User: The target is an HTH asnC-type domain-containing protein: MTKLDQIDITLLQLLQEDGTITKKELADRVHRSLAVVHERIRSLRTRGYIKRIGAVLDRGKVGFGVVSFSQVFLDNHSPLALQEFENTIMEFSEVIECFQIAGSYDFLLRIATSDMASYNRFLRERLAVVPAIDRIQSFFVLSESKNDMIYPLPID

The starting design is a 90-residue minibinder: SKEDEGASFFLKVEYPKIPDPQLEEDYINLMTKILKKGIRSRDDFREVGRENPDLMKKVYEKFKELGGNLSPFIIKDGVMTVIDVKNFLN

This is the structural model for those sequences.
Amino acid sequence: MTKLDQIDITLLQLLQEDGTITKKELADRVHRSLAVVHERIRSLRTRGYIKRIGAVLDRGKVGFGVVSFSQVFLDNHSPLALQEFENTIMEFSEVIECFQIAGSYDFLLRIATSDMASYNRFLRERLAVVPAIDRIQSFFVLSESKNDMIYPLPID
Amino acid sequence: SKEDEGASFFLKVEYPKIPDPQLEEDYINLMTKILKKGIRSRDDFREVGRENPDLMKKVYEKFKELGGNLSPFIIKDGVMTVIDVKNFLN
Repeated sequence: MTKLDQIDITLLQLLQEDGTITKKELADRVHRSLAVVHERIRSLRTRGYIKRIGAVLDRGKVGFGVVSFSQVFLDNHSPLALQEFENTIMEFSEVIECFQIAGSYDFLLRIATSDMASYNRFLRERLAVVPAIDRIQSFFVLSESKNDMIYPLPID
Repeated sequence: SKEDEGASFFLKVEYPKIPDPQLEEDYINLMTKILKKGIRSRDDFREVGRENPDLMKKVYEKFKELGGNLSPFIIKDGVMTVIDVKNFLN
């Protein structure tokens, strides 16, 4: 039985809001020693509550002007075919998210490239040549309202 | 416009299976203009159409001819609304 206490929950909330917060600042916020906070964070990472800590980038400023959510329809739905598709997709750096869907299509891909020429080249040369694909229906992102990746933890 | 407040805009694309290098060039050009514009309202999309009427018409007509689809979508309050592009070409 794995339980989070309020100190753990507070540490997780602060870390997901700002992964660069120092352990000293965390210790001040939760009113505990630096050693306690260090061990709590180590435990949270070991237990898998914290998968990784990384920067969230502004995609436009780093030159990724094209994002799509692409629905992939496969012509073979056997477990082996689905797994082979997933394994292939994992090799494409342009695919930054891949979800298997229970619905009318089989996979939802989040694809990011620098520009439309690069996107179309990726689609034609790498994605569309995957043998199991029947068709692809893409939704290009024209604007984004919310993209913060923060879970609303129950503090208190 | 007020109806666009809080909306997220998407462009649904089903690219034709039949290759056409001329369409590919025009499609890349049109999509680049749309994405560079930064669509935050239906008026923004309408403006791209006004600034590029021949290009937009040519791409949409060729998509229909070859069995593709190119349709703007709005998602607001969990509701998806398909936008008829013809209303933006006038």

Where do the two meet?

Expert: The binder's first strand pairs with a target strand, with backbone hydrogen bonds from binder F9, L11 and V13 to target S138, F140, L142 and S143. Alongside it, the binder's first helix covers a largely hydrophobic patch that includes target V66, M116, F140 and L142, while binder E24 meets target N120 and R124. All structures and binding changes here come from a model's prediction of each variant's interface, not from measurement. Each trial mutates the best design so far, called the reference, and is compared with it.

User: What does S8T do in the binder's first strand?

Expert: It ranks about level with the reference. Binder S8 hydrogen-bonds to target S145, whereas threonine, with its extra methyl group, only grazes target S143 and S145. That hydrogen bond appears dispensable, and the starting design remains the reference.

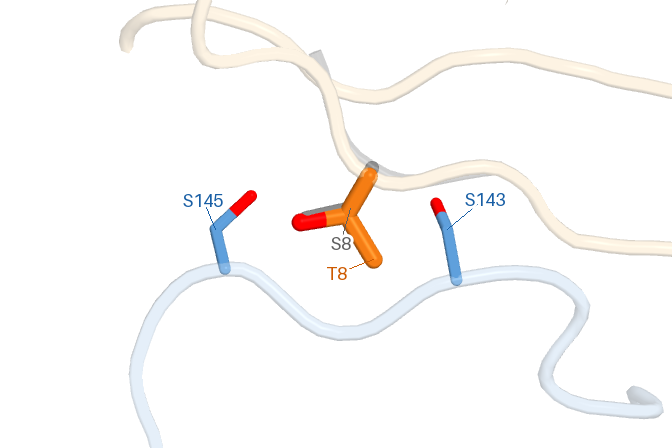
Binder S8T near target S143 and S145, with the old side chain in gray, the new one in orange and target residues in blue. Here and below, any dashes link polar atoms that lie close in one sampled model; a bond that most other predictions lack is treated as absent in the text.

User: What about E14H, further along that strand?

Expert: This variant underperforms by a wide margin in silico and is dropped. Binder E14 forms a salt bridge with target R135, and with histidine the binder cannot be placed reliably. Either the lost charge or a poorly fitting ring could be responsible, and this trial alone cannot separate them.

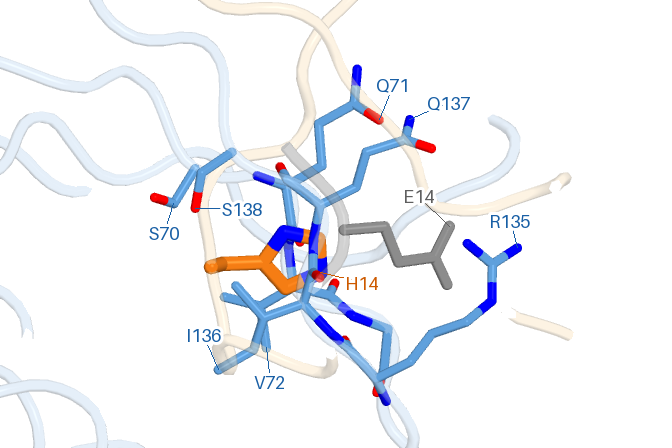
Binder E14H laid onto the reference pose, with target S70 to F73 and R135 to S138.

User: How does F9H fare in the same strand?

Expert: The ranking is essentially unchanged, so F9 stays. Like phenylalanine, histidine rests against target L142 and keeps the backbone hydrogen bonds to target L142 and S143. Binder E14 and Y15 also pick up contacts with target Q137 and L123, respectively. A smaller, more polar ring seems adequate here.

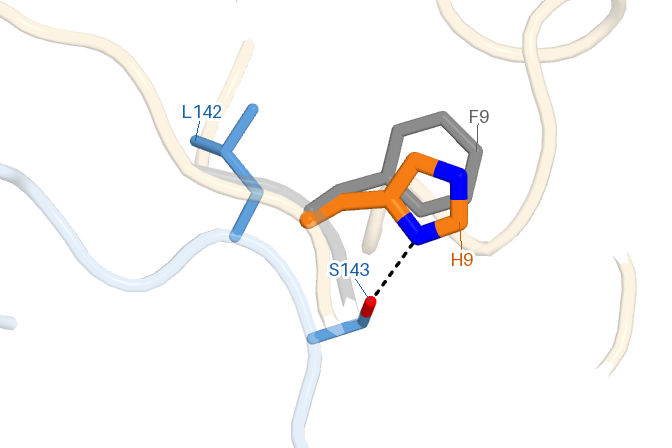
Binder F9H beside target L142 and S143.

User: And E14Q?

Expert: It performs on a par with the reference in silico and is not kept. Glutamine gives up the salt bridge and only brushes target R135, I136 and Q137. Since a neutral residue is tolerated, histidine's setback probably has more to do with its shape or ring chemistry than with the missing charge.

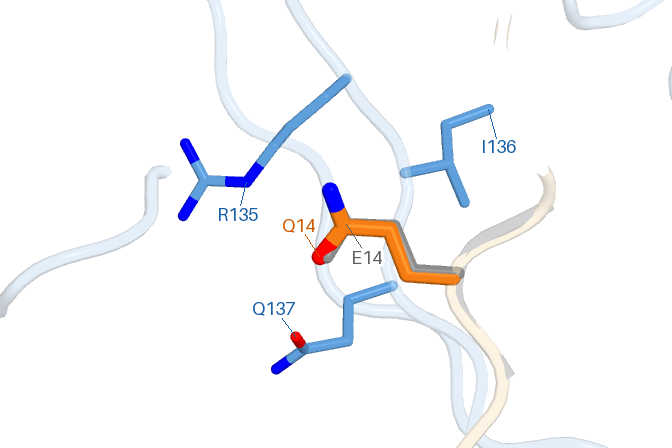
Binder E14Q with target R135, I136 and Q137.

User: What happens with F73Y, in the binder's second strand?

Expert: It ranks neither clearly higher nor lower, and the reference stands. Binder F73 lies against target F139, while tyrosine, which adds a hydroxyl, makes only glancing contact. Close packing between these rings may contribute little.

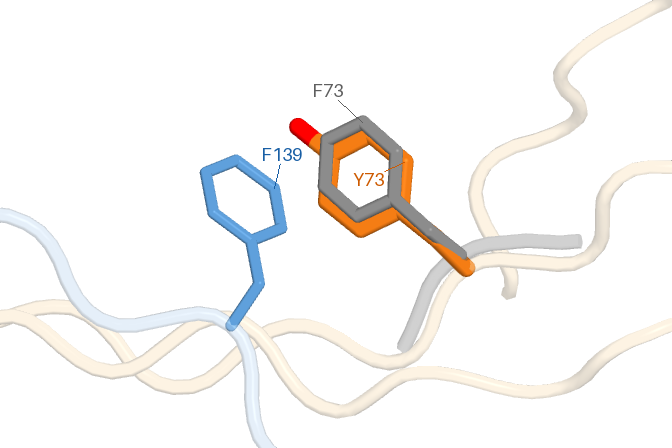
Binder F73Y next to target F139.

User: Back in the first strand, what does F9Q do?

Expert: It ranks far lower and is discarded. Binder F9 pairs with the target strand and covers target L142, but the glutamine variant has no dependable predicted pose. Histidine is polar too and is tolerated, so the likely problem is trading a flat ring for a flexible chain.

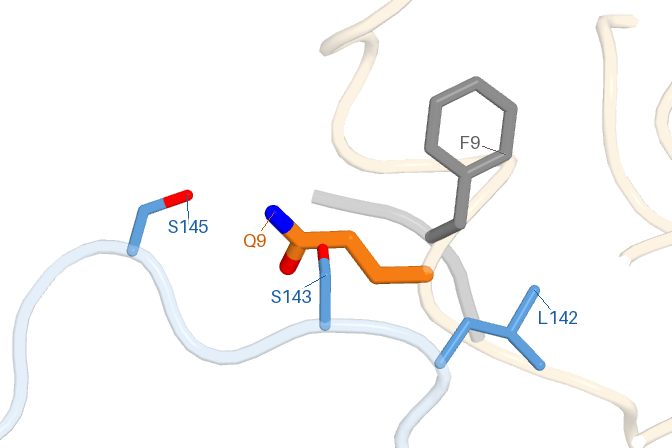
Binder F9Q with target L142, S143 and S145.

User: And F10L, next door?

Expert: The result is roughly a tie in silico, so F10 remains. Phenylalanine sits against target V141, whereas the smaller leucine just skims target F140, V141 and L142. This position apparently tolerates looser hydrophobic contact.

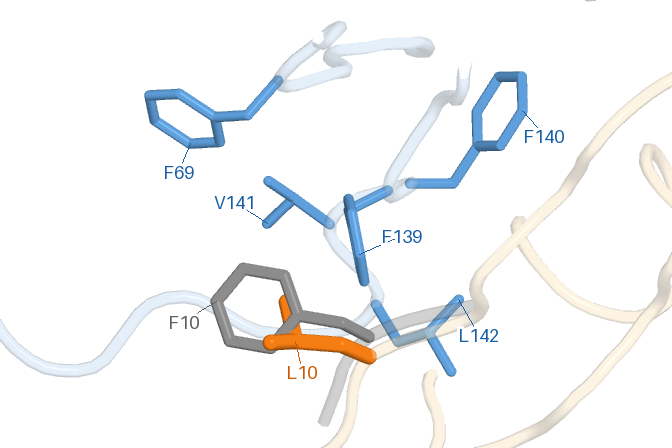
Binder F10L among target F69, F139, F140, V141 and L142.

User: How does Y27E do in the binder's first helix?

Expert: It underperforms heavily in silico, and Y27 is retained. The tyrosine leans on target M116, and with glutamate the binder's placement becomes uncertain. A plausible reason is that methionine's nonpolar side chain suits an aromatic neighbor much better than a carboxylate, which is costly to take out of water.

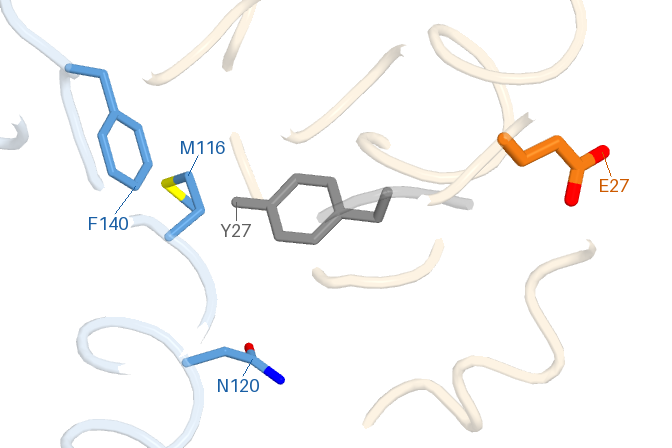
Binder Y27E overlaid on the reference pose, with target M116, N120 and F140.

User: What about L35I, later in that helix?

Expert: L35I outperforms the reference in silico and is carried forward. Both side chains contact target V66 and M116, but isoleucine branches closer to the backbone and may fit this patch better. Elsewhere, binder Y15 gains contacts with target L123 and S138, and binder E14 replaces K12 against target Q137. The benefit could therefore come partly from a small shift across the interface.

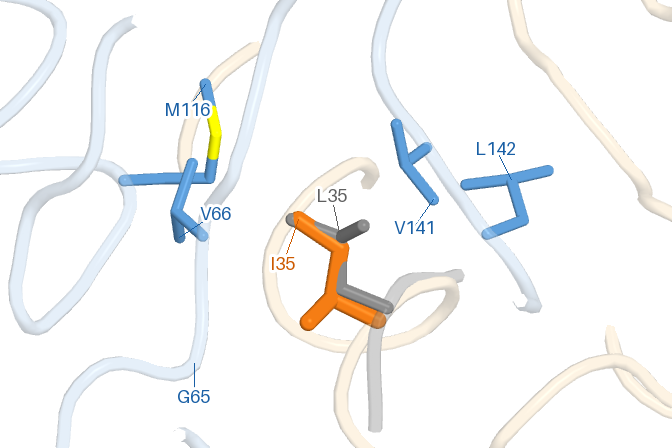
Binder L35I with target G65, V66, M116, V141 and L142.

User: On that reference, what does V13F do in the first strand?

Expert: It ranks lower and is set aside. Binder V13 pairs its backbone with target S138 and tucks its side chain against target F140. The phenylalanine variant gives no trustworthy pose, so crowding of the paired strands by the larger ring is only an inference.

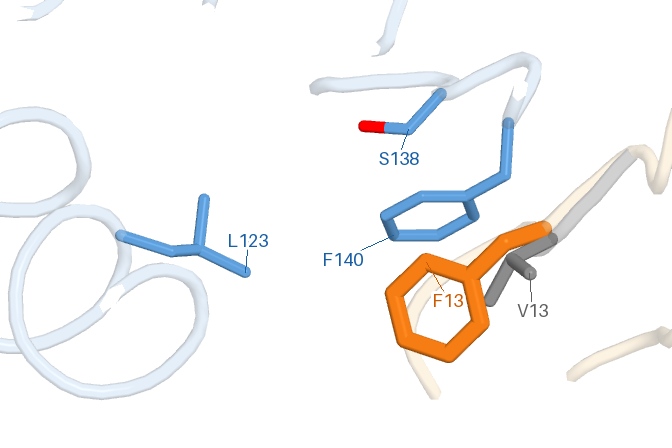
Binder V13F near target L123, S138 and F140.

User: How about S8N?

Expert: Asparagine underperforms serine in silico, so S8 stays. Both make hydrogen bonds to target S145, including to its backbone. The contacts do not explain the drop.

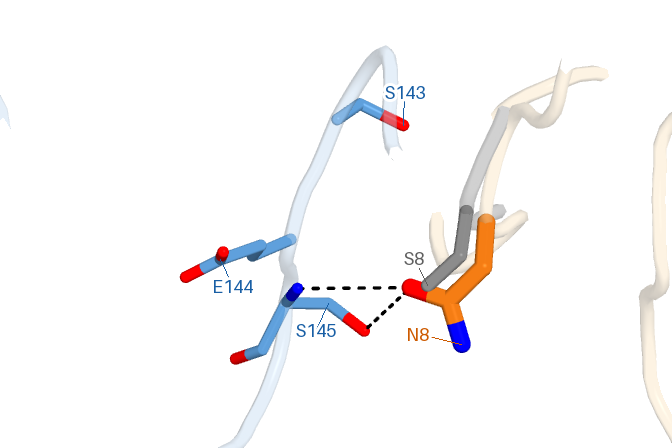
Binder S8N beside target S143, E144 and S145.

User: What does F45Y do in the binder's second helix?

Expert: It leaves the ranking about where it is and is not adopted. Binder F45 has no consistent contact with the target, while tyrosine reaches target L142. Binder E24 also gains packing against target R124. Added contacts do not necessarily improve predicted binding.

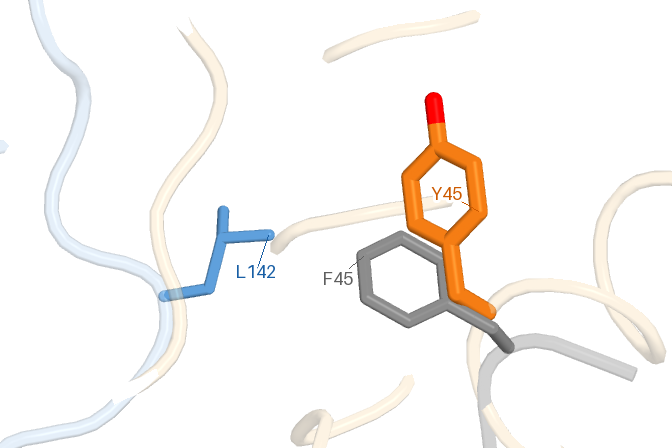
Binder F45Y next to target L142.

User: And F73V, in the binder's second strand?

Expert: This mutation ranks higher and joins L35I in the reference. Valine makes only faint contact with target F139, where phenylalanine packed. Meanwhile, binder F10 gains contacts with target F139 and F140, and binder K12 returns to target Q137. Binder E14 loses its packing on target Q137, as does binder Y15 on target L123 and S138. Since tyrosine made no difference, removing the bulky ring may be what helps, perhaps by giving binder F10 room to settle.

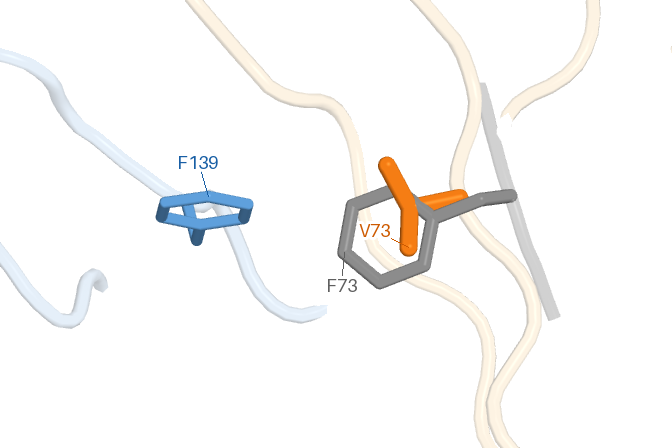
Binder F73V beside target F139.

User: What about its neighbor, P72L?

Expert: The variant outperforms the reference in silico and takes its place. Binder P72 has no regular target contact, and leucine only just reaches target L142. Binder Y15 regains target L123, while binder E14 again replaces K12 against target Q137 and loses its salt bridge to target R135. So light a contact from leucine hardly explains the gain. Proline restricts the backbone and lacks an amide hydrogen, so replacing it may favor the binder's own strand.

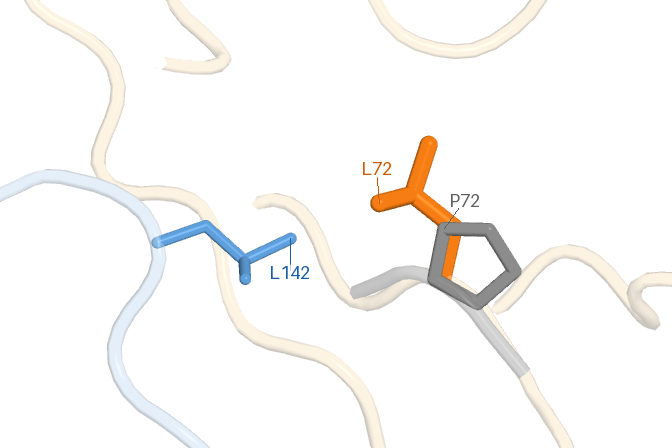
Binder P72L near target L142.

User: How does F9Y compare, in the first strand?

Expert: It ranks about the same, and F9 is kept. Tyrosine preserves the backbone hydrogen bonds and the packing against target L142, though not the packing against target S143. Together with the histidine and glutamine results, this suggests that a ring matters more than its exact polarity.

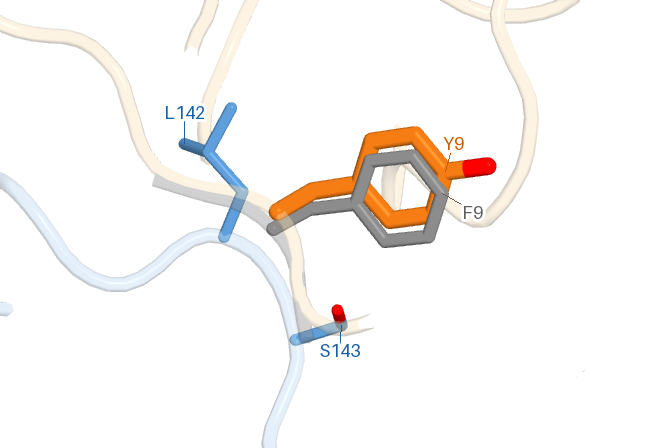
Binder F9Y with target L142 and S143.

User: And I35R, in the first helix?

Expert: Arginine ranks lower, leaving the reference unchanged. Binder I35 nestles against target V66 and M116, whereas arginine loses both and contacts target G65 in a loop. A long, charged side chain is probably a poor match for that nonpolar patch.

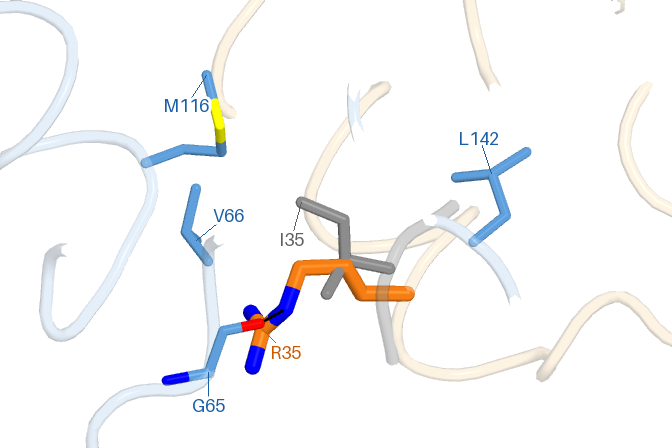
Binder I35R with target G65, V66, M116 and L142.

User: Which design comes out best overall?

Expert: The one carrying L35I, P72L and F73V, which ranks far higher than the start and has a confidently predicted interface.

Its sequence is: SKEDEGASFFLKVEYPKIPDPQLEEDYINLMTKIIKKGIRSRDDFREVGRENPDLMKKVYEKFKELGGNLSLVIIKDGVMTVIDVKNFLN

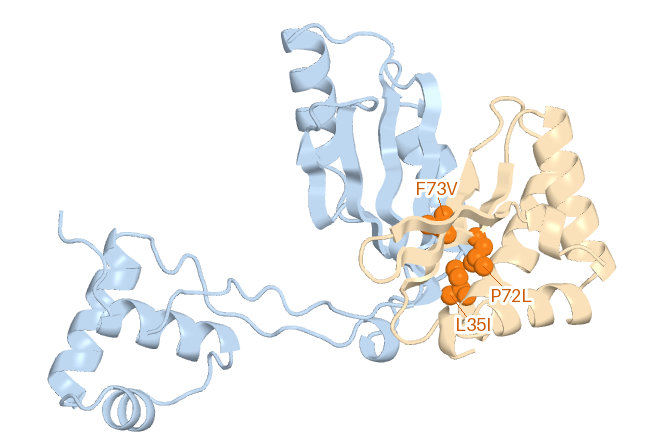
The whole final complex, with the target in pale blue, the binder in pale orange and the side chains changed by L35I, P72L and F73V as orange spheres.

User: What does this target want from a binder?

Expert: The predictions favor a strand paired along target S138 to S143, held by binder positions 9, 11 and 13. They favor a ring at binder position 9 over target L142, with phenylalanine, histidine and tyrosine all serving, and compact valine over phenylalanine at 13. Binder F10 covers target F69 and F139 to V141 in the final design, although leucine is tolerated there in the starting one.

They also favor a helix presenting nonpolar side chains around target M116, with tyrosine at binder position 27 and isoleucine at 35. Binder I28, M31 and I34 extend that face. At the edges, binder E24 and K17 form salt bridges with target R124 and D134, though none of these five positions is tested. In the binder's second strand, leucine at 72 and valine at 73 are preferred, possibly for indirect reasons.

The changes to avoid, by these predictions, are glutamate at binder position 27 and arginine at 35, which bring charge to the hydrophobic patch, along with glutamine at 9, phenylalanine at 13, histidine at 14 and asparagine at 8. The salt bridge to target R135 appears optional, and predicted binding seems to depend more on well-fitted packing around the paired strands.